Varying a Minibinder Against Probable Endonuclease 4

The target was probable endonuclease 4 from unclassified Mycoplasmatales.

Target sequence: MNKEDYDLIIGRHISMTYPNFLVGAIHEALSYEANALAIYVGSPQSNQRRPIPELKIKEFKNFLKENRTIDIKNIIVHAPHVMNLGNILNQNIFYQSIKLLKAEIRRMVEIGLETIVLHPGNALNAERSEAIKQIVRGINLVLEDDPSIRIALETMCGKGTEIGVNFQELNSIIQQVKYKKKIGICWDTCHMYSAGYNFKDNLEEIINEFDKEIGLDKLWVIHLNDSYYKLGTRKEKHENIGYGQIGWNTLHKIVWHPKFSGIAKILETPKEKESHKEEIRMLKSC

Starting binder sequence: MTESQQYDRIMQLIQEIVAFLMEGTEEGDQQARQLLEELEKYEPMIEDDDSDREQYEDIKKRLS

Computed backbone of the complex, before any changes:
């Protein structure tokens, strides 16, 4: 596939801040020369949420009608990190997670966003297969009203008892959920590298394994992050592209891989070793 | 306690603290403060520029 035929979709996670919220996030993405972005639609540290009028939804929709650089389908929501749908041992946390995720989905529907990235959960002291069944139960409850959204389960690094450390676990969730068309996958390159997926030496094998186990049609989002930690350490720390263990050449190949045309690449890199604009500009250069 | 178990405990503490704060009661806030005392012991394991770090700092602010 040559450069002219490639549907490159690239951006980064952006905080919604006072006073412009949604429109402000779009302006920030455009300032980085991005055509995609990810946001939290509530507080990532808690369940506290800004009132809907403060999000300025009408202004946002009007802006996107007039500025077509960012397709609304490429505005990705990330679920809050305080959830654990895999929690068998603490029913209060399980049901609280369902409540929070439903509130996020309601907000997404009001804004018109379609895709939410979700960490599958943690097994804690339970068996992993039982935690997977609990995650399935949680997803079915969250989706029971057939909302106009889809959930991308994120690949995890395996810190603690994180579920989703390999494609087999993620496929087990997908195969057991009732609403299979509403469930797909988000790759995080840092998480996967730390979980043992050697993108540097085995990128094509990893793609083929994913396609065989789950299917490339279910890869909906790629979080594009370098890794501070070495292969297989099961520890997570995002690094600026080219400053970590995965390296610039490998991550650039992922951005432009023929099988990832039309899949949003979302950077979650820190604000330390390179500007966000320059990272995106360099990755866009074929 | 293994490093893996310690990471799980950090995640549990954050989630339980937030759940108690969501109750909106003085008893819940008191339980959240007790859990924060334990969570503070894990601070060296919480990475900078990590979602756990952001949650930790927010919890400290809300309970200060």
């Amino acid at each position: 596939m040559n450069k002219e035929d490639y549907d490159l979709i690239i951006g980064r996670h952006i905080s919604m801040t006072y006073p412009n919220f949604l429109v402000g996030a779009i302006h920030e993405a455009l300032s980085y020369e991005a055509n995609a972005l990810a946001i939290y639609v509530g507080s990532p540290q808690s369940n506290q949420r800004r009132p809907i009028p403060e999000l300025k939804i009408k202004e946002f929709k009007n802006f996107l009608k007039e500025n077509r650089t960012i397709d609304i389908k490429n505005i990705i929501v990330h679920a809050p990190h305080v959830m654990n749908l895999g929690n068998i041992l603490n029913q209060n946390i399980f049901y609280q997670s369902i409540k929070l995720l439903k509130a996020e989905i309601r907000r997404m529907v009001e804004i018109g966003l379609e895709t939410i990235v979700l960490h599958p959960g943690n097994a804690l002291n339970a068996e992993r297969s039982e935690a997977i069944k609990q995650i399935v139960r949680g997803i079915n409850l969250v989706l029971e009203d057939d909302p106009s959204i889809r959930i991308a389960l994120e690949t995890m690094c395996g810190k603690g008892t994180e579920i989703g450390v390999n494609f087999q676990e993620l496929n087990s969730i997908i195969q057991q959920v009732k609403y299979k068309k509403k469930i797909g996958i988000c790759w995080d390159t840092c998480h996967m590298y730390s979980a043992g997926y050697n993108f540097k030496d085995n990128l094509e094998e990893i793609i083929n394994e994913f396609d065989k186990e789950i299917g490339l049609d279910k890869l909906w989002v790629i979080h594009l992050n370098d890794s501070y930690y070495k292969l297989g350490t099961r520890k997570e720390k995002h690094e600026n592209i080219g400053y970590g263990q995965i390296g610039w050449n490998t991550l650039h190949k992922i951005v432009w891989h023929p099988k990832f045309s039309g899949i949003a690449k979302i950077l979650e890199t820190p604000k330390e070793k390179e500007s966000h604009k320059e990272e995106i500009r360099m990755l866009k250069s074929c | 306690m293994t490093e893996s178990q310690q990471y799980d405990r950090i995640m549990q503490l954050i989630q339980e603290i937030v759940a108690f704060l969501m109750e909106g009661t003085e008893e819940g806030d008191q339980q959240a403060r007790q859990l924060l005392e334990e969570l503070e012991k894990y601070e060296p394991m919480i990475e900078d520029d990590d979602s756990d770090r952001e949650q930790y700092e927010d919890i400290k602010k809300r309970l200060s």

All structures and binding effects described here were predicted by computation, and none was measured.

The first variant gave the binder isoleucine in place of Glu3 and threonine in place of Met22. Predicted affinity was essentially unchanged, so the starting design remained the baseline. Glu3 had only grazed the target's Lys235, and isoleucine made no lasting contact. Position 22 traded packing against the target's Gln96 for a hydrogen bond to its Asn47.

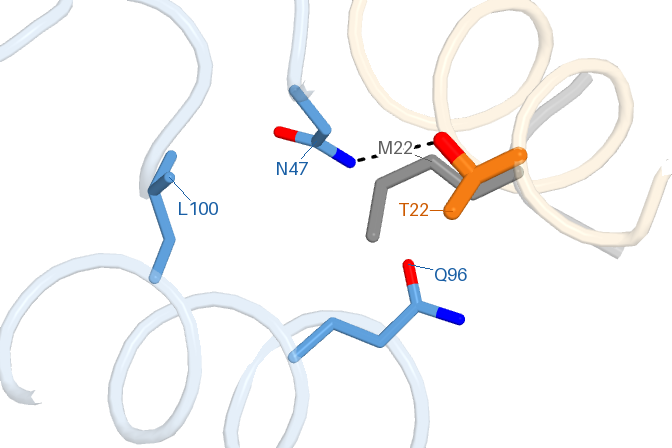
Threonine in place of Met22 near target Asn47, Gln96 and Leu100, with the old side chain gray, the new one orange and target residues blue. These views use one predicted model apiece and draw its polar contacts as dashes; the text goes by what most predictions agree on, which may be fewer bonds.

The next variant carried threonine in place of Glu3, proline in place of Glu47 and glutamate in place of Gln55. It was expected to reduce affinity and was dropped. Thr3 had no stable contact, and Pro47 gave up a hydrogen bond to the target's Tyr229 and a salt bridge to its Lys237. Proline may also have strained the binder's second helix. Glu55 still lay against target Val82 and added a hydrogen bond to target Gln45.

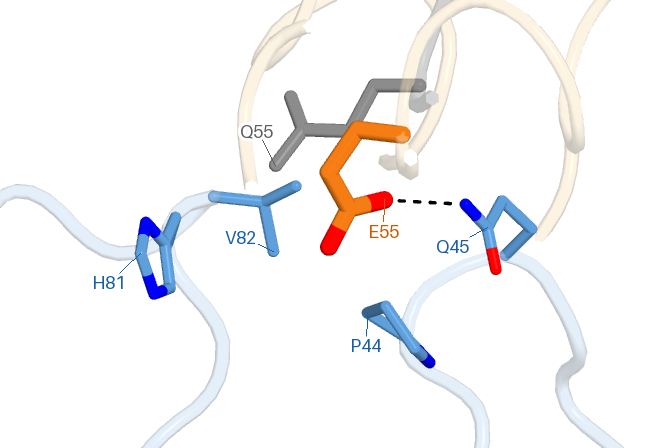
Glutamate in place of Gln55, with target Pro44, Gln45, His81 and Val82.

Glycine in place of Met11, leucine in place of Ala19 and serine in place of Glu47 were together predicted to diminish binding sharply, and were discarded. Met11 had rested on the target's Asn122 and Leu124. Glycine, which has no side chain and tends to destabilize helices, lost that packing. Ser47 lost the bonds to target Tyr229 and Lys237, while Leu19 settled against target Ile93 and Gln96.

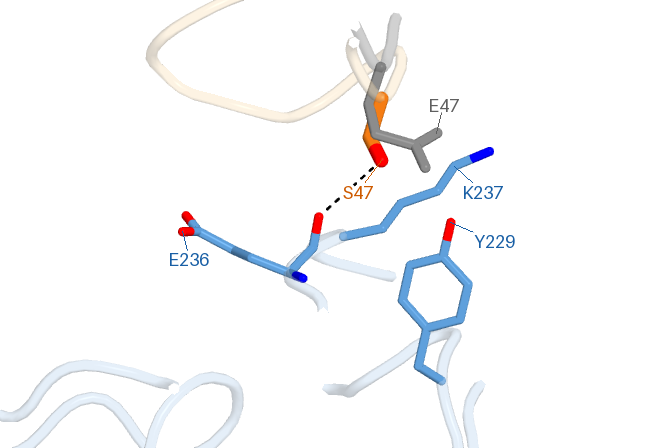
Serine in place of Glu47, with target Tyr229, Glu236 and Lys237.

Another variant combined glutamine in place of Ser4, leucine in place of Gln12 and tyrosine in place of Gln15. Predicted affinity was much lower, and the baseline stood. Gln4 lost serine's hydrogen bond to the backbone of target Gly160, while Leu12 preserved packing on target Leu124. Tyr15 reached target Asn122, and the binder's Asp8 lost its own hydrogen bond to that residue, suggesting that the bulky ring disturbed neighboring contacts.

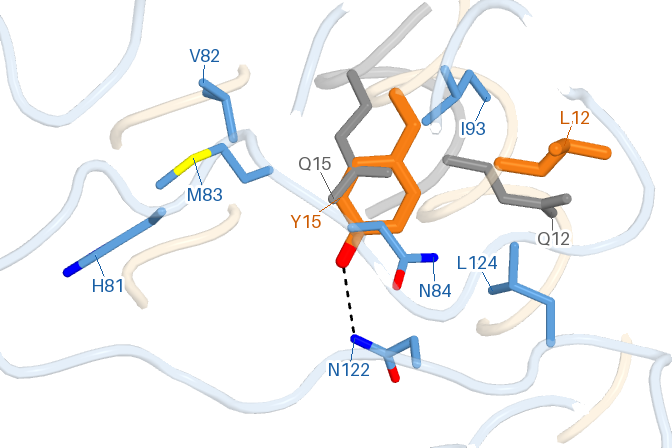
Tyrosine in place of Gln15 and leucine in place of Gln12, with target Val82, Asn84, Ile93, Asn122 and Leu124.

Phenylalanine in place of Glu3 and arginine in place of Met22 were predicted to be harmful as a pair and were not kept. Phe3 found no steady partner. Arg22 gave up methionine's packing on target Gln96 and only brushed target Val82 and Leu100, nonpolar residues with little to offer a charge.

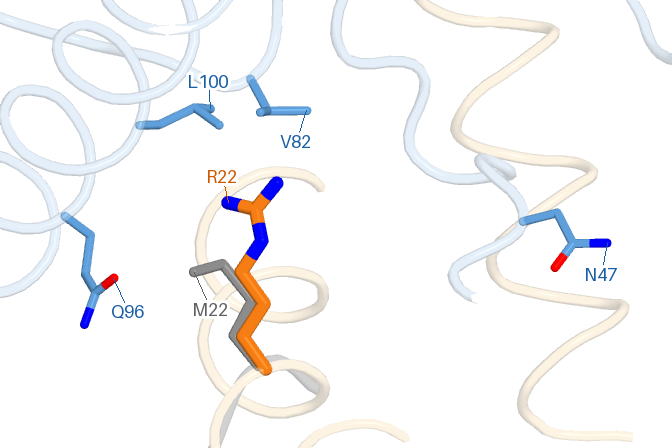
Arginine in place of Met22, with target Asn47, Val82, Gln96 and Leu100.

With glycine in place of Ile14, leucine in place of Gln15 and threonine in place of Arg62, predicted affinity was lower, and the baseline was retained. Ile14 had hardly met the target, so any cost of glycine may have arisen within the binder's helix. Leu15 still packed against target Val82 and Ile93, but its side chain could not replace glutamine's hydrogen bond to the backbone of target Met83. Thr62 lost the hydrogen bond to target Ser46.

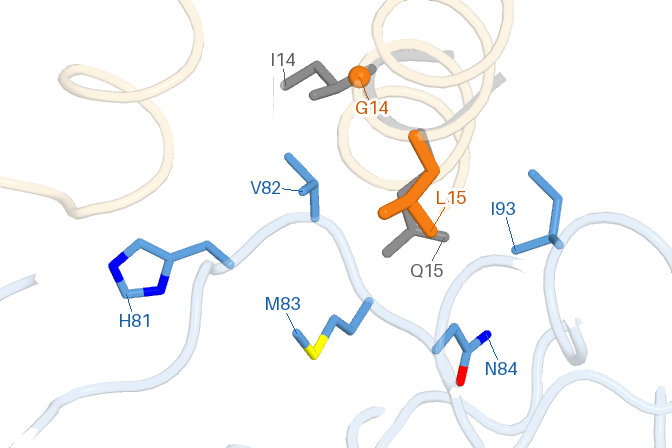
Leucine in place of Gln15 and glycine in place of Ile14, with target Val82, Met83 and Ile93.

Alanine in place of Ser4, asparagine in place of Asp8 and glutamate in place of Gln15 came next. This set was expected to reduce affinity and was set aside. Ala4 lost the hydrogen bond to target Gly160. Asp8 had bonded to the target's Asn122 and to both the side chain and backbone of its Thr161. Neutral Asn8 bonded to target Thr161 and Asn125 but lost the backbone link. Glu15 shifted to hydrogen bonds with target Asn84 and Asn87.

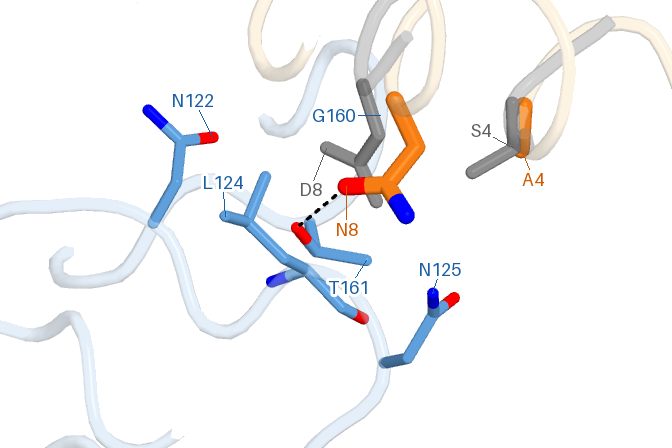
Asparagine in place of Asp8 and alanine in place of Ser4, with target Asn122, Asn125, Gly160 and Thr161.

Valine in place of Glu47, glutamate in place of Asp52 and aspartate in place of Glu54 were predicted to be harmless, leaving the baseline as it was. Glu52 preserved a salt bridge to target Lys159, and position 54 had no steady contact before or after. Val47 lost all of glutamate's contacts, which suggested that they were dispensable and did not alone explain the earlier declines.

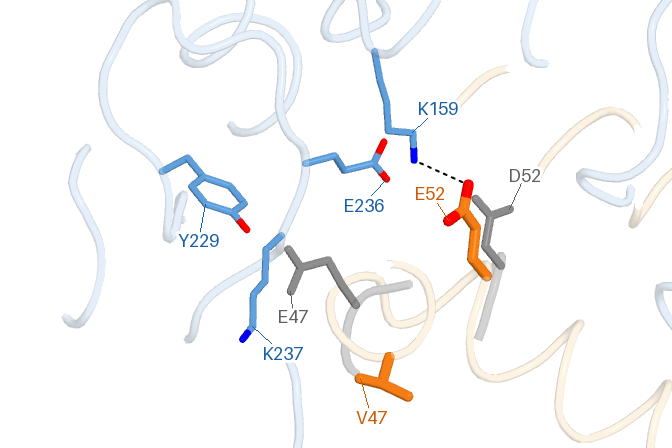
Valine in place of Glu47 and glutamate in place of Asp52, with target Lys159, Tyr229 and Lys237.

A further variant had histidine in place of Asp8 and lysine in place of Glu54. Its predicted affinity was far lower, and it was rejected. The complex could not be modelled reliably, so no new contacts could be assigned. Histidine may have fitted poorly beside target Thr161, although the charge reversal at binder position 54 could also have mattered.

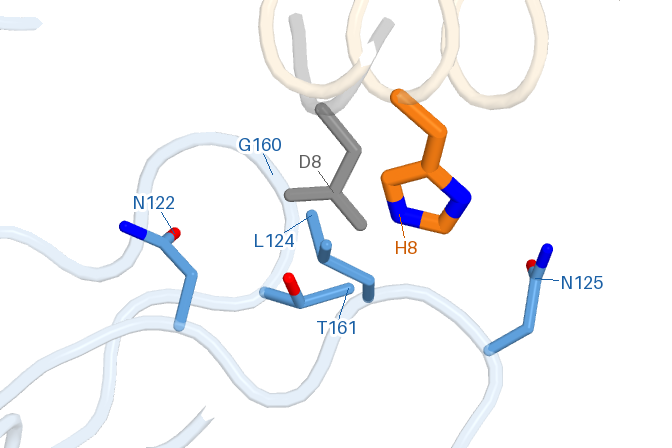
Histidine in place of Asp8, with target Asn122, Leu124, Gly160 and Thr161.

Arginine in place of Ser4 and glutamine in place of Asp8 were predicted to diminish binding greatly, and neither was adopted. Again the binder's placement was uncertain. Both changes lengthened short side chains that had bonded to the target backbone at Gly160 and Thr161, so crowding was a plausible cause.

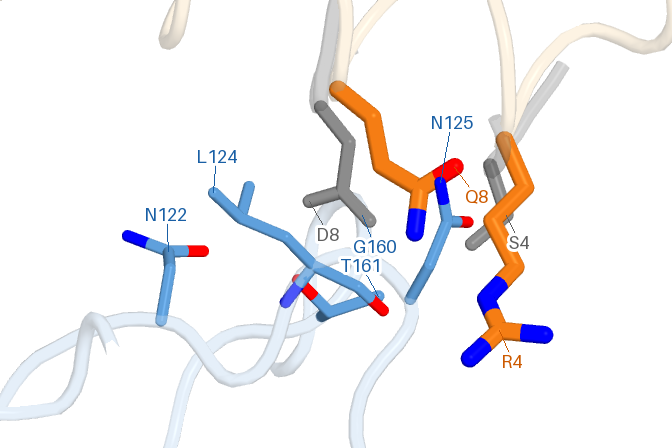
Glutamine in place of Asp8 and arginine in place of Ser4, with target Asn122, Leu124, Gly160 and Thr161.

Glutamine in place of Met11 and glutamine in place of Arg62 were expected to enhance affinity, and this variant became the baseline. Gln11 touched target Asn122 and Leu124 only lightly. Gln62 exchanged a hydrogen bond to target Ser46 for one to the backbone of target Gln45. The binder's Gln15 now bonded to target Asn84 and Asn87 instead of Met83, while its Ser4 and Asp8 lost their bonds to target Gly160 and Asn122, respectively. These mixed shifts did not single out a cause.

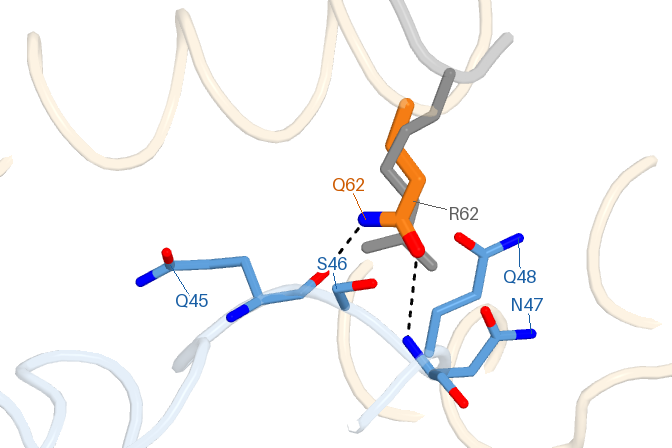
Glutamine in place of Arg62, with target Gln45, Ser46 and Asn47.

On this baseline, tryptophan in place of Tyr7 and glutamate in place of Asp8 were predicted to be very harmful and were dropped. Trp7 packed on target Lys159 as tyrosine had. Glu8 kept the negative charge but bonded to the backbone of target Asn125 instead of to Thr161. Charge alone thus seemed insufficient, with aspartate's shorter reach probably important.

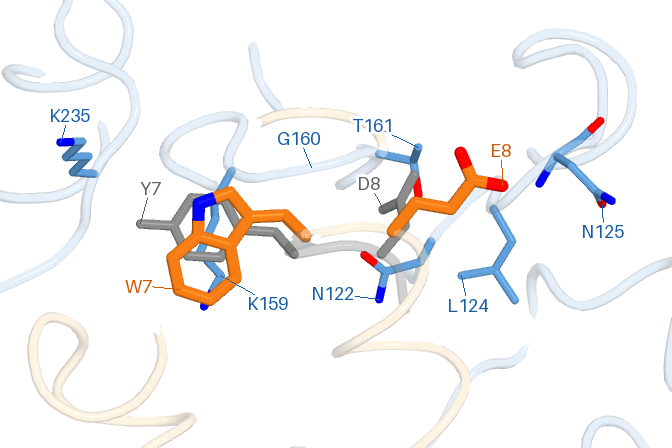
Glutamate in place of Asp8 and tryptophan in place of Tyr7, with target Asn125, Lys159 and Thr161.

Threonine in place of Asp8, methionine in place of Glu16 and phenylalanine in place of Asp49 gave a much lower predicted affinity, so the baseline held. Thr8 kept only its packing on target Leu124, losing the hydrogen bonds to target Thr161. Met16 remained peripheral. Phe49 removed a likely repulsion from target Glu236 but sacrificed a salt bridge to target Lys159.

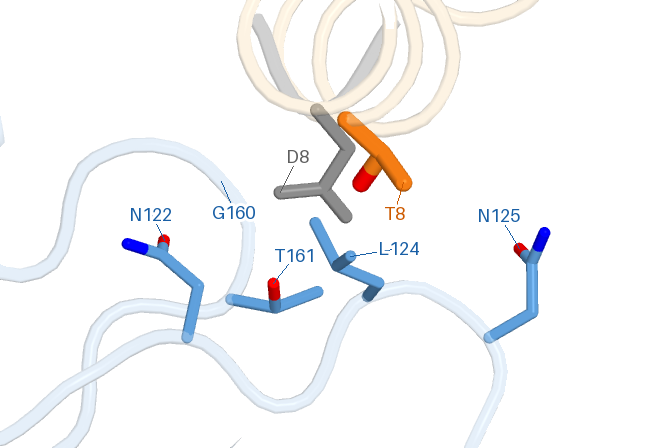
Threonine in place of Asp8, with target Leu124, Gly160 and Thr161.

Glutamate in place of Gln15, tyrosine in place of Asp52 and asparagine in place of Asp58 were predicted to boost binding and were carried into a new baseline. Glu15 retained the hydrogen bonds to target Asn84 and Asn87, whose amides make good donors for a carboxylate. Tyr52 packed along target Lys159 instead of forming a salt bridge, and Asn58 stayed against target Gln45. The binder's Asp48 gained a salt bridge to target Lys237, while its Gln62 lost its contacts. Glu15 had also appeared in a variant predicted to be weaker, so its own contribution remained uncertain.

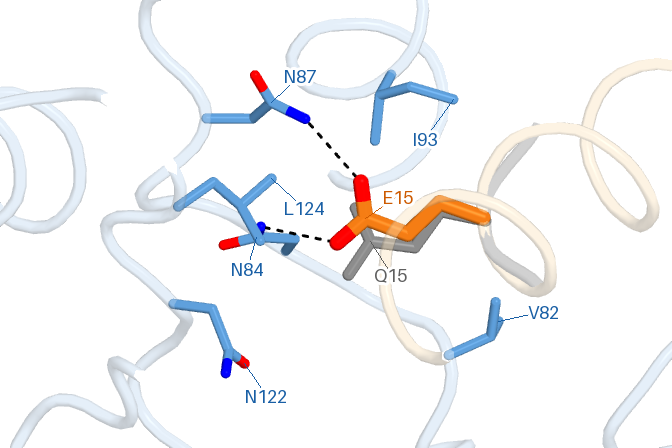
Glutamate in place of Gln15, with target Val82, Asn84, Asn87 and Ile93.

Valine in place of Ala19 and arginine in place of Met22 left predicted affinity about the same and were not adopted. Val19 packed more fully than alanine against target Ile93 and Gln96. Arg22 traded contacts with target Asn47 for backbone hydrogen bonds to target Pro44 and Ser46. The added contacts brought no evident benefit.

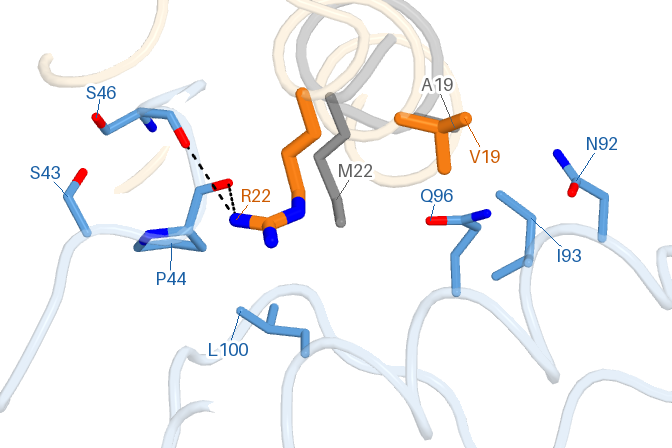
Arginine in place of Met22 and valine in place of Ala19, with target Pro44, Ser46, Ile93 and Gln96.

The best design therefore differed from the start by Gln11, Glu15, Tyr52, Asn58 and Gln62. Its predicted affinity was much higher than the starting design's, and its interface was modelled with confidence.

Final binder sequence: MTESQQYDRIQQLIEEIVAFLMEGTEEGDQQARQLLEELEKYEPMIEDDDSYREQYENIKKQLS

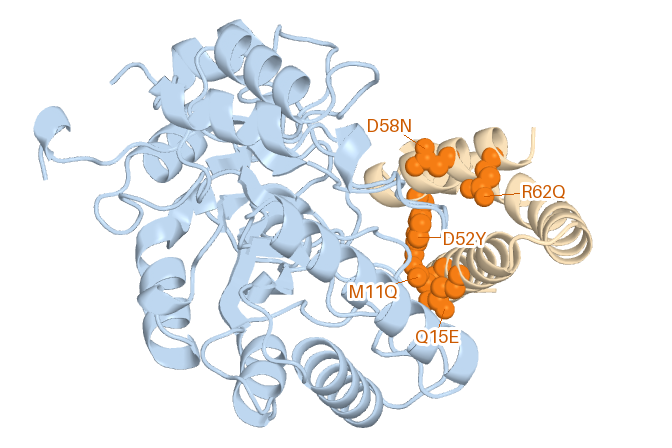
The final complex, with the target pale blue, the binder pale orange and the changed side chains as orange spheres.

For this target, the predictions most consistently favored aspartate at binder position 8, hydrogen-bonded to the target's Thr161. Every variant replacing it fared worse, though each carried other changes too. They also favored glutamine at position 11 beside target Asn122 and Leu124, and glutamate or glutamine at position 15 facing target Asn84 and Asn87. In the best design, the binder's Tyr7 and Tyr52 packed against target Lys159, its acidic residues at 3, 48 and 49 paired with target lysines, and its polar residues at 51, 54, 55 and 58 met the target's Tyr40, Gln45 and His81. Binder positions 22 and 47 tolerated some substitutions. With the caution that changes were never tested singly, the predictions argued against glycine in the binder's first helix, long side chains at position 4, leucine or tyrosine at position 15, and above all the loss of Asp8.